The target was the large ribosomal subunit protein uL24 from Candidatus Paceibacterota, possibly a single domain of it.

Target sequence: MKLQVGDKVLVTTGKDHGKRGEVIRVLPEKNAVIVKDMNMYSRHIKPYGGQAGDIKRQERPLGMGKVAIINDKGQPDRVGYKLNKDGSKTRIYRKTGAVISSKTKKEMKSTKKESKK

The site covered the strands and loops from Y41 to P61, along with a neighboring patch around R25 and K30. It was rich in basic residues, with aromatic and aliphatic side chains among them. The binder was an antibody Fv.

Starting design: VH: QVQLVQSGAEVKKPGSSVKVSCKASGGDFLDFDISWVRQAPGQGLEWMGWIDPLHRQANYAQKFQGRVIITADESSNTAYMELNSLKSEDTAVYYCAKVGERNPDDDYYNNHDPFEIWGQGTMVTVSS VL: DIVLTQTPLSLPVSLGDQASISCRSSQSLLDSKGNTYLHWYLQKPGQSPKLLIYKVSNRASGVPDRFSGSGSGTDFTLKISRVEAEDLGVYFCSQDLISSPTTFGAGTKLELK

Structure prediction before any mutation:
Amino acid sequence: MKLQVGDKVLVTTGKDHGKRGEVIRVLPEKNAVIVKDMNMYSRHIKPYGGQAGDIKRQERPLGMGKVAIINDKGQPDRVGYKLNKDGSKTRIYRKTGAVISSKTKKEMKSTKKESKK
Amino acid sequence: QVQLVQSGAEVKKPGSSVKVSCKASGGDFLDFDISWVRQAPGQGLEWMGWIDPLHRQANYAQKFQGRVIITADESSNTAYMELNSLKSEDTAVYYCAKVGERNPDDDYYNNHDPFEIWGQGTMVTVSS
Amino acid sequence: DIVLTQTPLSLPVSLGDQASISCRSSQSLLDSKGNTYLHWYLQKPGQSPKLLIYKVSNRASGVPDRFSGSGSGTDFTLKISRVEAEDLGVYFCSQDLISSPTTFGAGTKLELK
Repeated sequence: MKLQVGDKVLVTTGKDHGKRGEVIRVLPEKNAVIVKDMNMYSRHIKPYGGQAGDIKRQERPLGMGKVAIINDKGQPDRVGYKLNKDGSKTRIYRKTGAVISSKTKKEMKSTKKESKK
Repeated sequence: QVQLVQSGAEVKKPGSSVKVSCKASGGDFLDFDISWVRQAPGQGLEWMGWIDPLHRQANYAQKFQGRVIITADESSNTAYMELNSLKSEDTAVYYCAKVGERNPDDDYYNNHDPFEIWGQGTMVTVSS
Repeated sequence: DIVLTQTPLSLPVSLGDQASISCRSSQSLLDSKGNTYLHWYLQKPGQSPKLLIYKVSNRASGVPDRFSGSGSGTDFTLKISRVEAEDLGVYFCSQDLISSPTTFGAGTKLELK
């Protein structure tokens, strides 16, 4: 999957059009992602094992064509790849060339700049 | 149209475990819940629990809490029900059933809809 | 848990008879939005249950109009206007109220006299 958990995305269609969020789950078989607080639906949960019933709002999948990654400049972008010397691929933002990091806020403070050469 | 096909009959000894499979076809496995219901010979129907494969959430009836594990494998479109520490009173036909539909009129995804589609059933016999 | 009491447990009929099966709930099955989560299933010999009526009175797809459901609150009835051979089997009522685990009645066996 091009998108990974932790990626920031813009919702480009549907009821959350124009909103931004973080990918919290990737669904390869559906070619879709779950984005935190986006595409929310209400769901009834029956009581079980000492827990009362509840009504929860939970995210439902957004297809890959309904989201766009947000790059290091805060702009909608696309996923590209840079071939590493060992044959592995590193994800990059196509417009800026920067490496895509899906790290937490704590980890993201240790940012690396991609050389524009 | 969804179809549910279950694994074959099993004969088990007391104290062992059984794992029944329920393979879904003809629909998107992540769009509905799977419930498990059993029927002892000559008896009525007993709800055991359900799973939401999309949100990886399973709930169990109090009677089975601690003995039942319900799981789902997205890649194979298959739900599983595992019942541990088997006793003779666990002899029954075990059914899986499709539960839950998207609700287009009020943004609900309901899990209190009827059991519209049932698997063919799996006979589990527990005898010494 | 909500107890569903079906009567009768056995209902012998002749083909062409009208049949009536009762289901009584230990508490109301009406939710705050006005829905009543009482369903009926038919289990023919050697088969899995099949949905017949949902939410008291709605026939499932393919169910003939000789089947009708009625009732409210705690008292519900399934009627068959003219019994046919394909209608023989065990009828279960079921409740699916959000605040309660799903439960079933003990069943009513519809059989030839």

Binder residues carry a VH or VL prefix, target residues carry none, and numbering is sequential along each chain. All structures and binding outcomes here were in silico predictions, not measurements. Each round tested a mutation on the reference, the best design up to that point.

Round 1 tested VH L30S in CDR-H1, where the leucine lay against K30. The mutation was expected to weaken binding. The complex could not be placed with confidence, so no new contacts could be read. Serine probably offered too little nonpolar surface for the lysine's hydrocarbon stem.

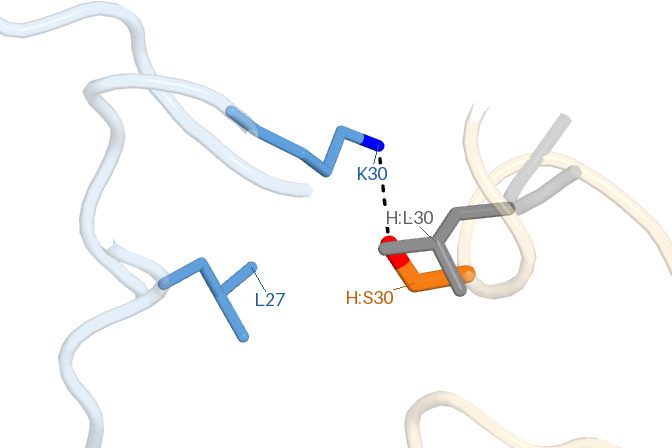
VH L30S is shown near L27 and K30, with the old side chain gray, the new one orange and target residues blue. In every panel, a dashed line is a polar contact in that particular model; the text counts only contacts that most of the models share.

Round 2 tested VH L54N in CDR-H2. The leucine packed against R60 and P61, and its backbone hydrogen-bonded to R25. In the model, the mutation appeared to leave the binder far worse at binding the target. Again no reliable arrangement emerged. Asparagine is close to leucine in size, which suggested that this spot needed a hydrophobic group.

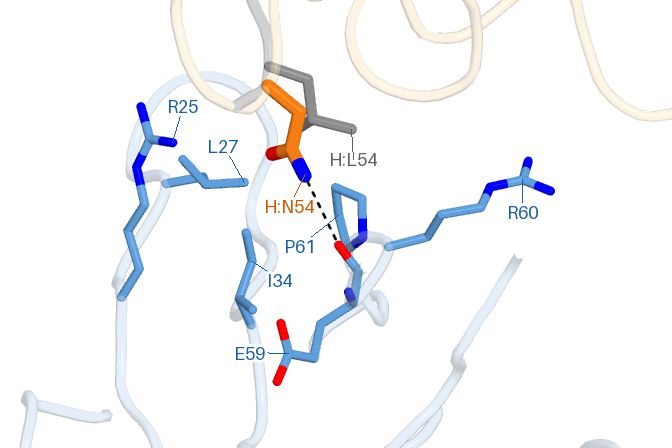
VH L54N is shown with R25, L27, I34, E59, R60 and P61.

Round 3 tested VH R102F in CDR-H3, where the arginine made no consistent contact with the target. Predicted binding went up sharply, and this design became the reference. The phenylalanine packed against Y41 and R60, and VH Y109 gained a hydrogen bond to R60. The gain likely came from adding a ring suited to both tyrosine and arginine while removing a positive charge near a basic surface.

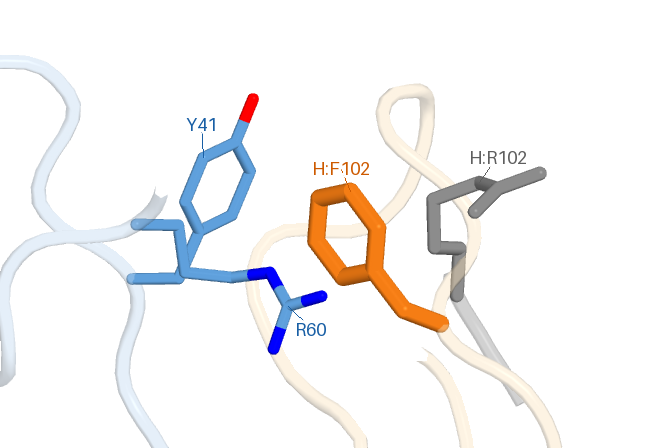
VH R102F is shown with Y41 and R60.

Round 4 tested VL I98W in CDR-L3, where the isoleucine rested on H44. The mutation was expected to leave binding about as it was, so it was not kept. Tryptophan still met H44 and also reached G53 and D54, while VH N111 gained a hydrogen bond to the H44 backbone. The extra contacts brought no evident benefit.

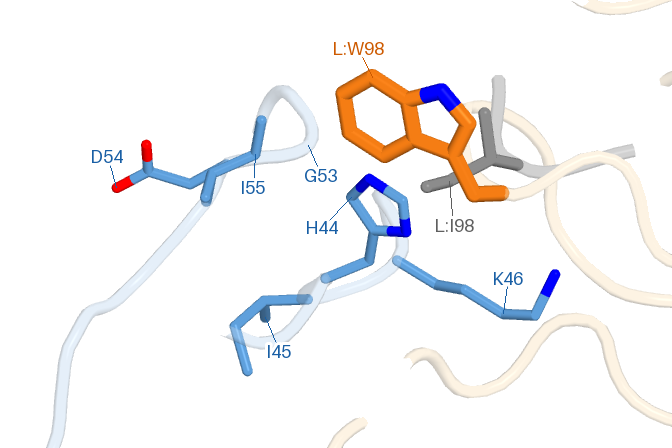
VL I98W is shown with H44, I45, K46, G53, D54 and I55.

Round 5 tested VH N59Y in CDR-H2, where the asparagine touched Y48. The modelled binder came out better at binding the target, and the reference now carried both VH R102F and VH N59Y. Tyrosine packed against I45 and Y48 and hydrogen-bonded to K56, although VH D52 lost its packing against R43. A ring with a polar tip probably suited this mix of nonpolar and charged neighbors.

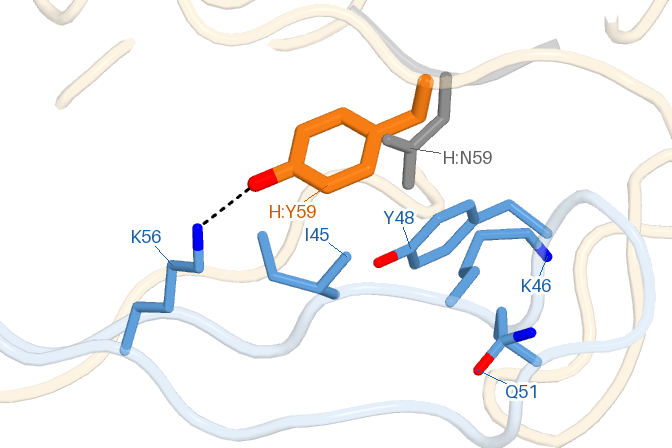
VH N59Y is shown with I45, K46, Y48, Q51 and K56.

Round 6 tested VH D52N in CDR-H2, where the aspartate formed a salt bridge with R43. Computed binding went down, and the aspartate stayed. Asparagine still lay against R43 but could not form the ion pair. Since the two side chains have nearly the same shape, the missing charge was the likely cause.

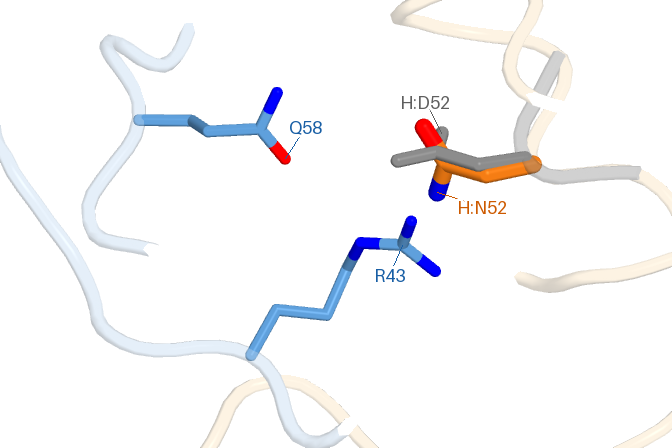
VH D52N is shown with R43 and Q58.

Round 7 tested VH L30I. In the current reference, this leucine contacted K30 and made a backbone hydrogen bond to R60. Binding was expected to be essentially unchanged, and the leucine was retained. Isoleucine preserved both interactions. Taken with the serine result, this suggested that nonpolar bulk mattered more than its exact branching.

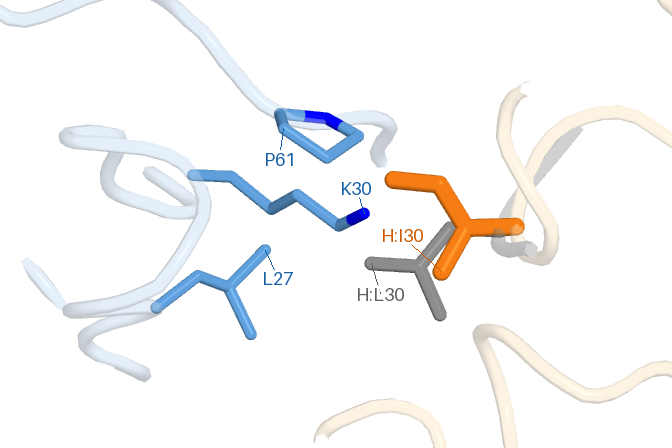
VH L30I is shown with L27, K30 and P61.

Round 8 tested VL L97F in CDR-L3, where the leucine's backbone hydrogen-bonded to K46. In the model, the binder appeared no better or worse at binding, and the reference stood. Phenylalanine only grazed K46, while VL T102 picked up a hydrogen bond to that lysine. One bond may simply have replaced the other.

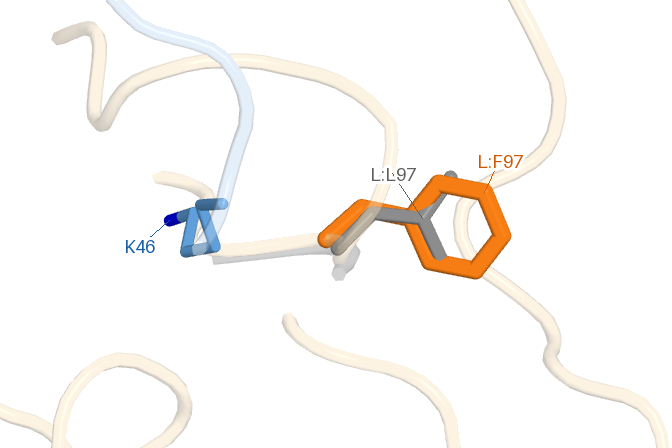
VL L97F is shown with K46.

Round 9 tested VH Y108I in CDR-H3, where the tyrosine lay on S42 and H44. Predicted binding stayed put, and the mutation was set aside. Isoleucine contacted S42, R43, H44 and I55. Next to it, VH Y109 gained packing against Y41 and S42 and a backbone hydrogen bond with H44. The ring seemed dispensable, perhaps because these contacts made up for it.

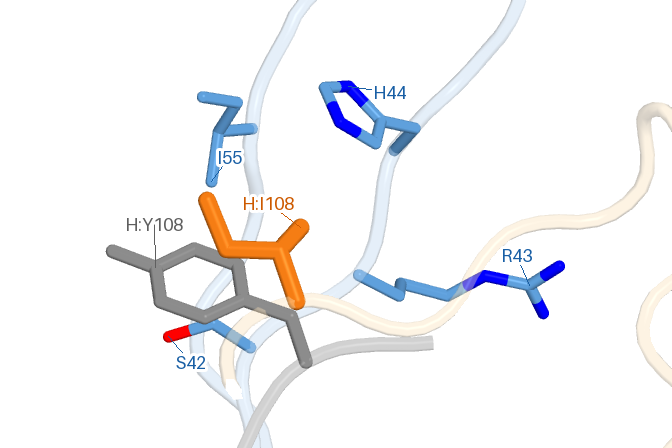
VH Y108I is shown with S42, R43, H44 and I55.

Round 10 tested VH F102R, restoring the original arginine in place of the ring that sat against Y41 and R60. The mutation was expected to weaken binding greatly, so the phenylalanine stayed. Arginine again found no stable partner, and VH L30, VH D31 and VH L54 all lost interactions with R60. Contacts gained by VH D31 with K30, VH D52 with R43 and VH H55 with Q58 did not compensate. The ring may therefore have helped hold R60 where other binder residues could reach it.

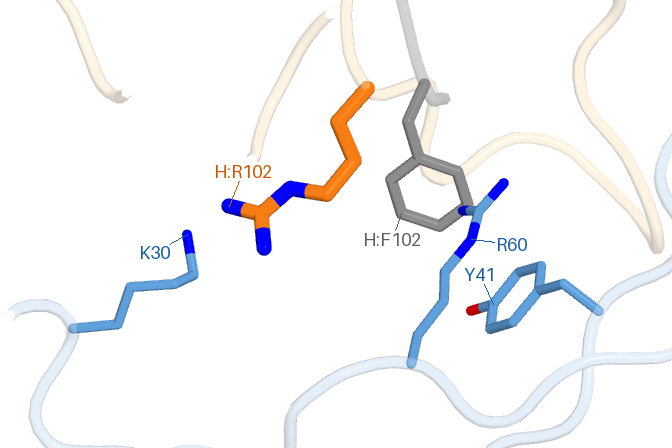
VH F102R is shown with K30, Y41 and R60.

Round 11 tested VH Y59K, replacing the tyrosine that contacted I45, Y48 and K56. The modelled binder was worse at binding the target, and the mutation was dropped. Lysine touched only Y48. VH W47 gained contact with Y48, but VH Y60 lost its backbone hydrogen bond with G49. Like the original asparagine, lysine missed I45 and K56, and its charge was probably unwelcome near the latter.

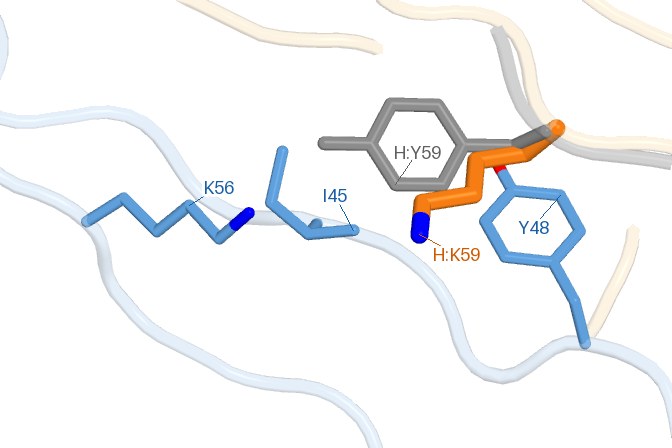
VH Y59K is shown with I45, Y48 and K56.

Round 12 tested VH Q57Y in CDR-H2, where the glutamine hydrogen-bonded to Q58. Computed binding fell, and the glutamine was kept. The new tyrosine packed against K56 without bonding to Q58, and VH Y59 lost its hydrogen bond to K56. The added ring seemed to compete with its neighbor for that lysine.

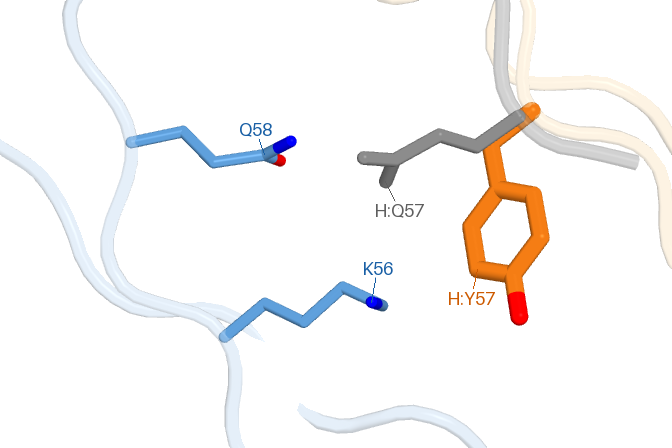
VH Q57Y is shown with K56 and Q58.

Round 13 tested VH D107S in CDR-H3, where the aspartate paired with S42 backbone to backbone. The mutation was expected to make little difference to binding and was not adopted. Serine made only marginal contact with S42. The aspartate's starting salt bridge with R57 was already absent in the reference, which may explain why its charge could be spared.

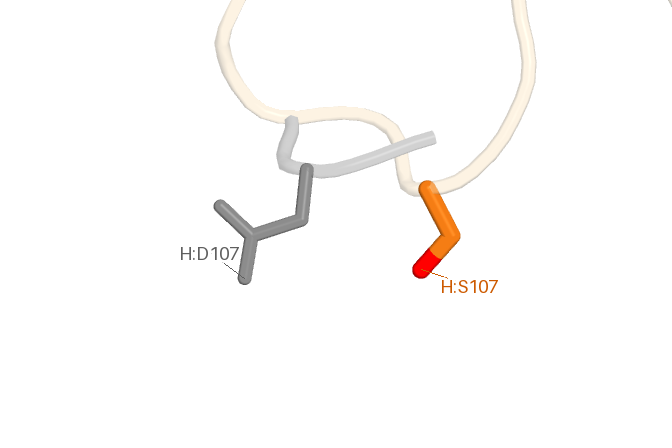
VH D107S is shown with no target residue close enough to be drawn.

Round 14 tested VL I98H, again replacing the isoleucine that rested on H44. In the model, the binder appeared neither better nor worse at binding, and the reference was unchanged. Histidine kept the H44 contact. VL L97 and VL S100 lost their backbone hydrogen bonds to K46, while VL T102 gained a bond to it and VH Y109 packed against S42. As with tryptophan, the position seemed tolerant so long as H44 was contacted.

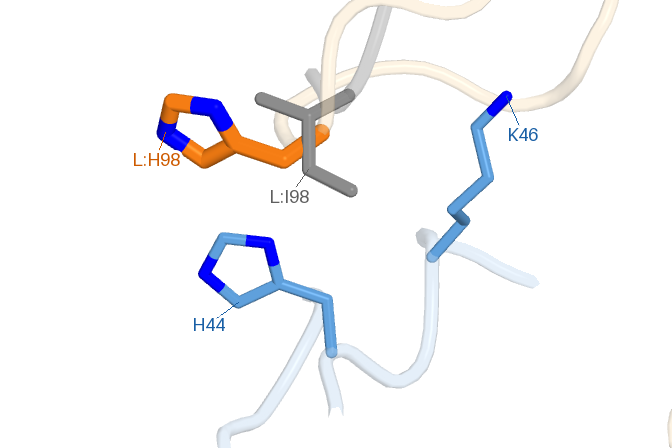
VL I98H is shown with H44 and K46.

The best design overall was that of round 5, carrying VH R102F and VH N59Y. It was predicted to bind far better than the start, with a confidently modelled interface.

Final design: VH: QVQLVQSGAEVKKPGSSVKVSCKASGGDFLDFDISWVRQAPGQGLEWMGWIDPLHRQAYYAQKFQGRVIITADESSNTAYMELNSLKSEDTAVYYCAKVGEFNPDDDYYNNHDPFEIWGQGTMVTVSS VL: DIVLTQTPLSLPVSLGDQASISCRSSQSLLDSKGNTYLHWYLQKPGQSPKLLIYKVSNRASGVPDRFSGSGSGTDFTLKISRVEAEDLGVYFCSQDLISSPTTFGAGTKLELK

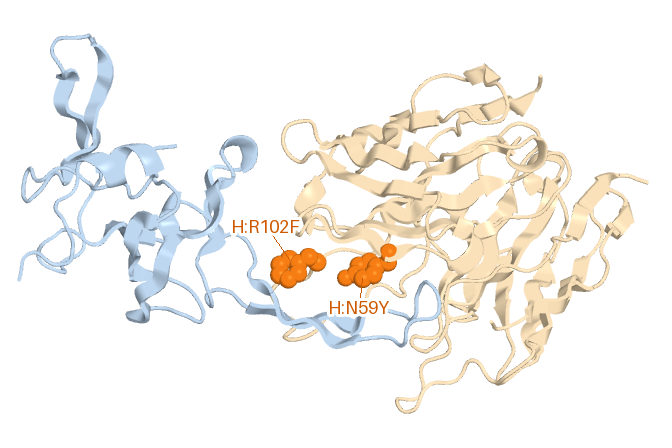
The whole final complex is shown with the target pale blue, the binder pale orange and the side chains at VH 59 and VH 102 as orange spheres.

For this target, the predictions favored an aromatic ring at VH 102 against Y41 and R60, and a tyrosine at VH 59 spanning I45, Y48 and K56. They also favored leucine at VH 54 against R60 and P61, leucine or isoleucine at VH 30 against K30, an acid at VH 52 for R43, and glutamine at VH 57 for Q58. Other salt bridges, such as VH D33 with R43 and VL D96 with K46, were present but untested. VH 107, VH 108, VL 97 and VL 98 tolerated the substitutions tried, and additional contacts there did not raise predicted binding. The changes to avoid were positive charge at VH 59 or VH 102, polar replacements for the leucines at VH 30 and VH 54, loss of the charge at VH 52, and a bulky ring at VH 57.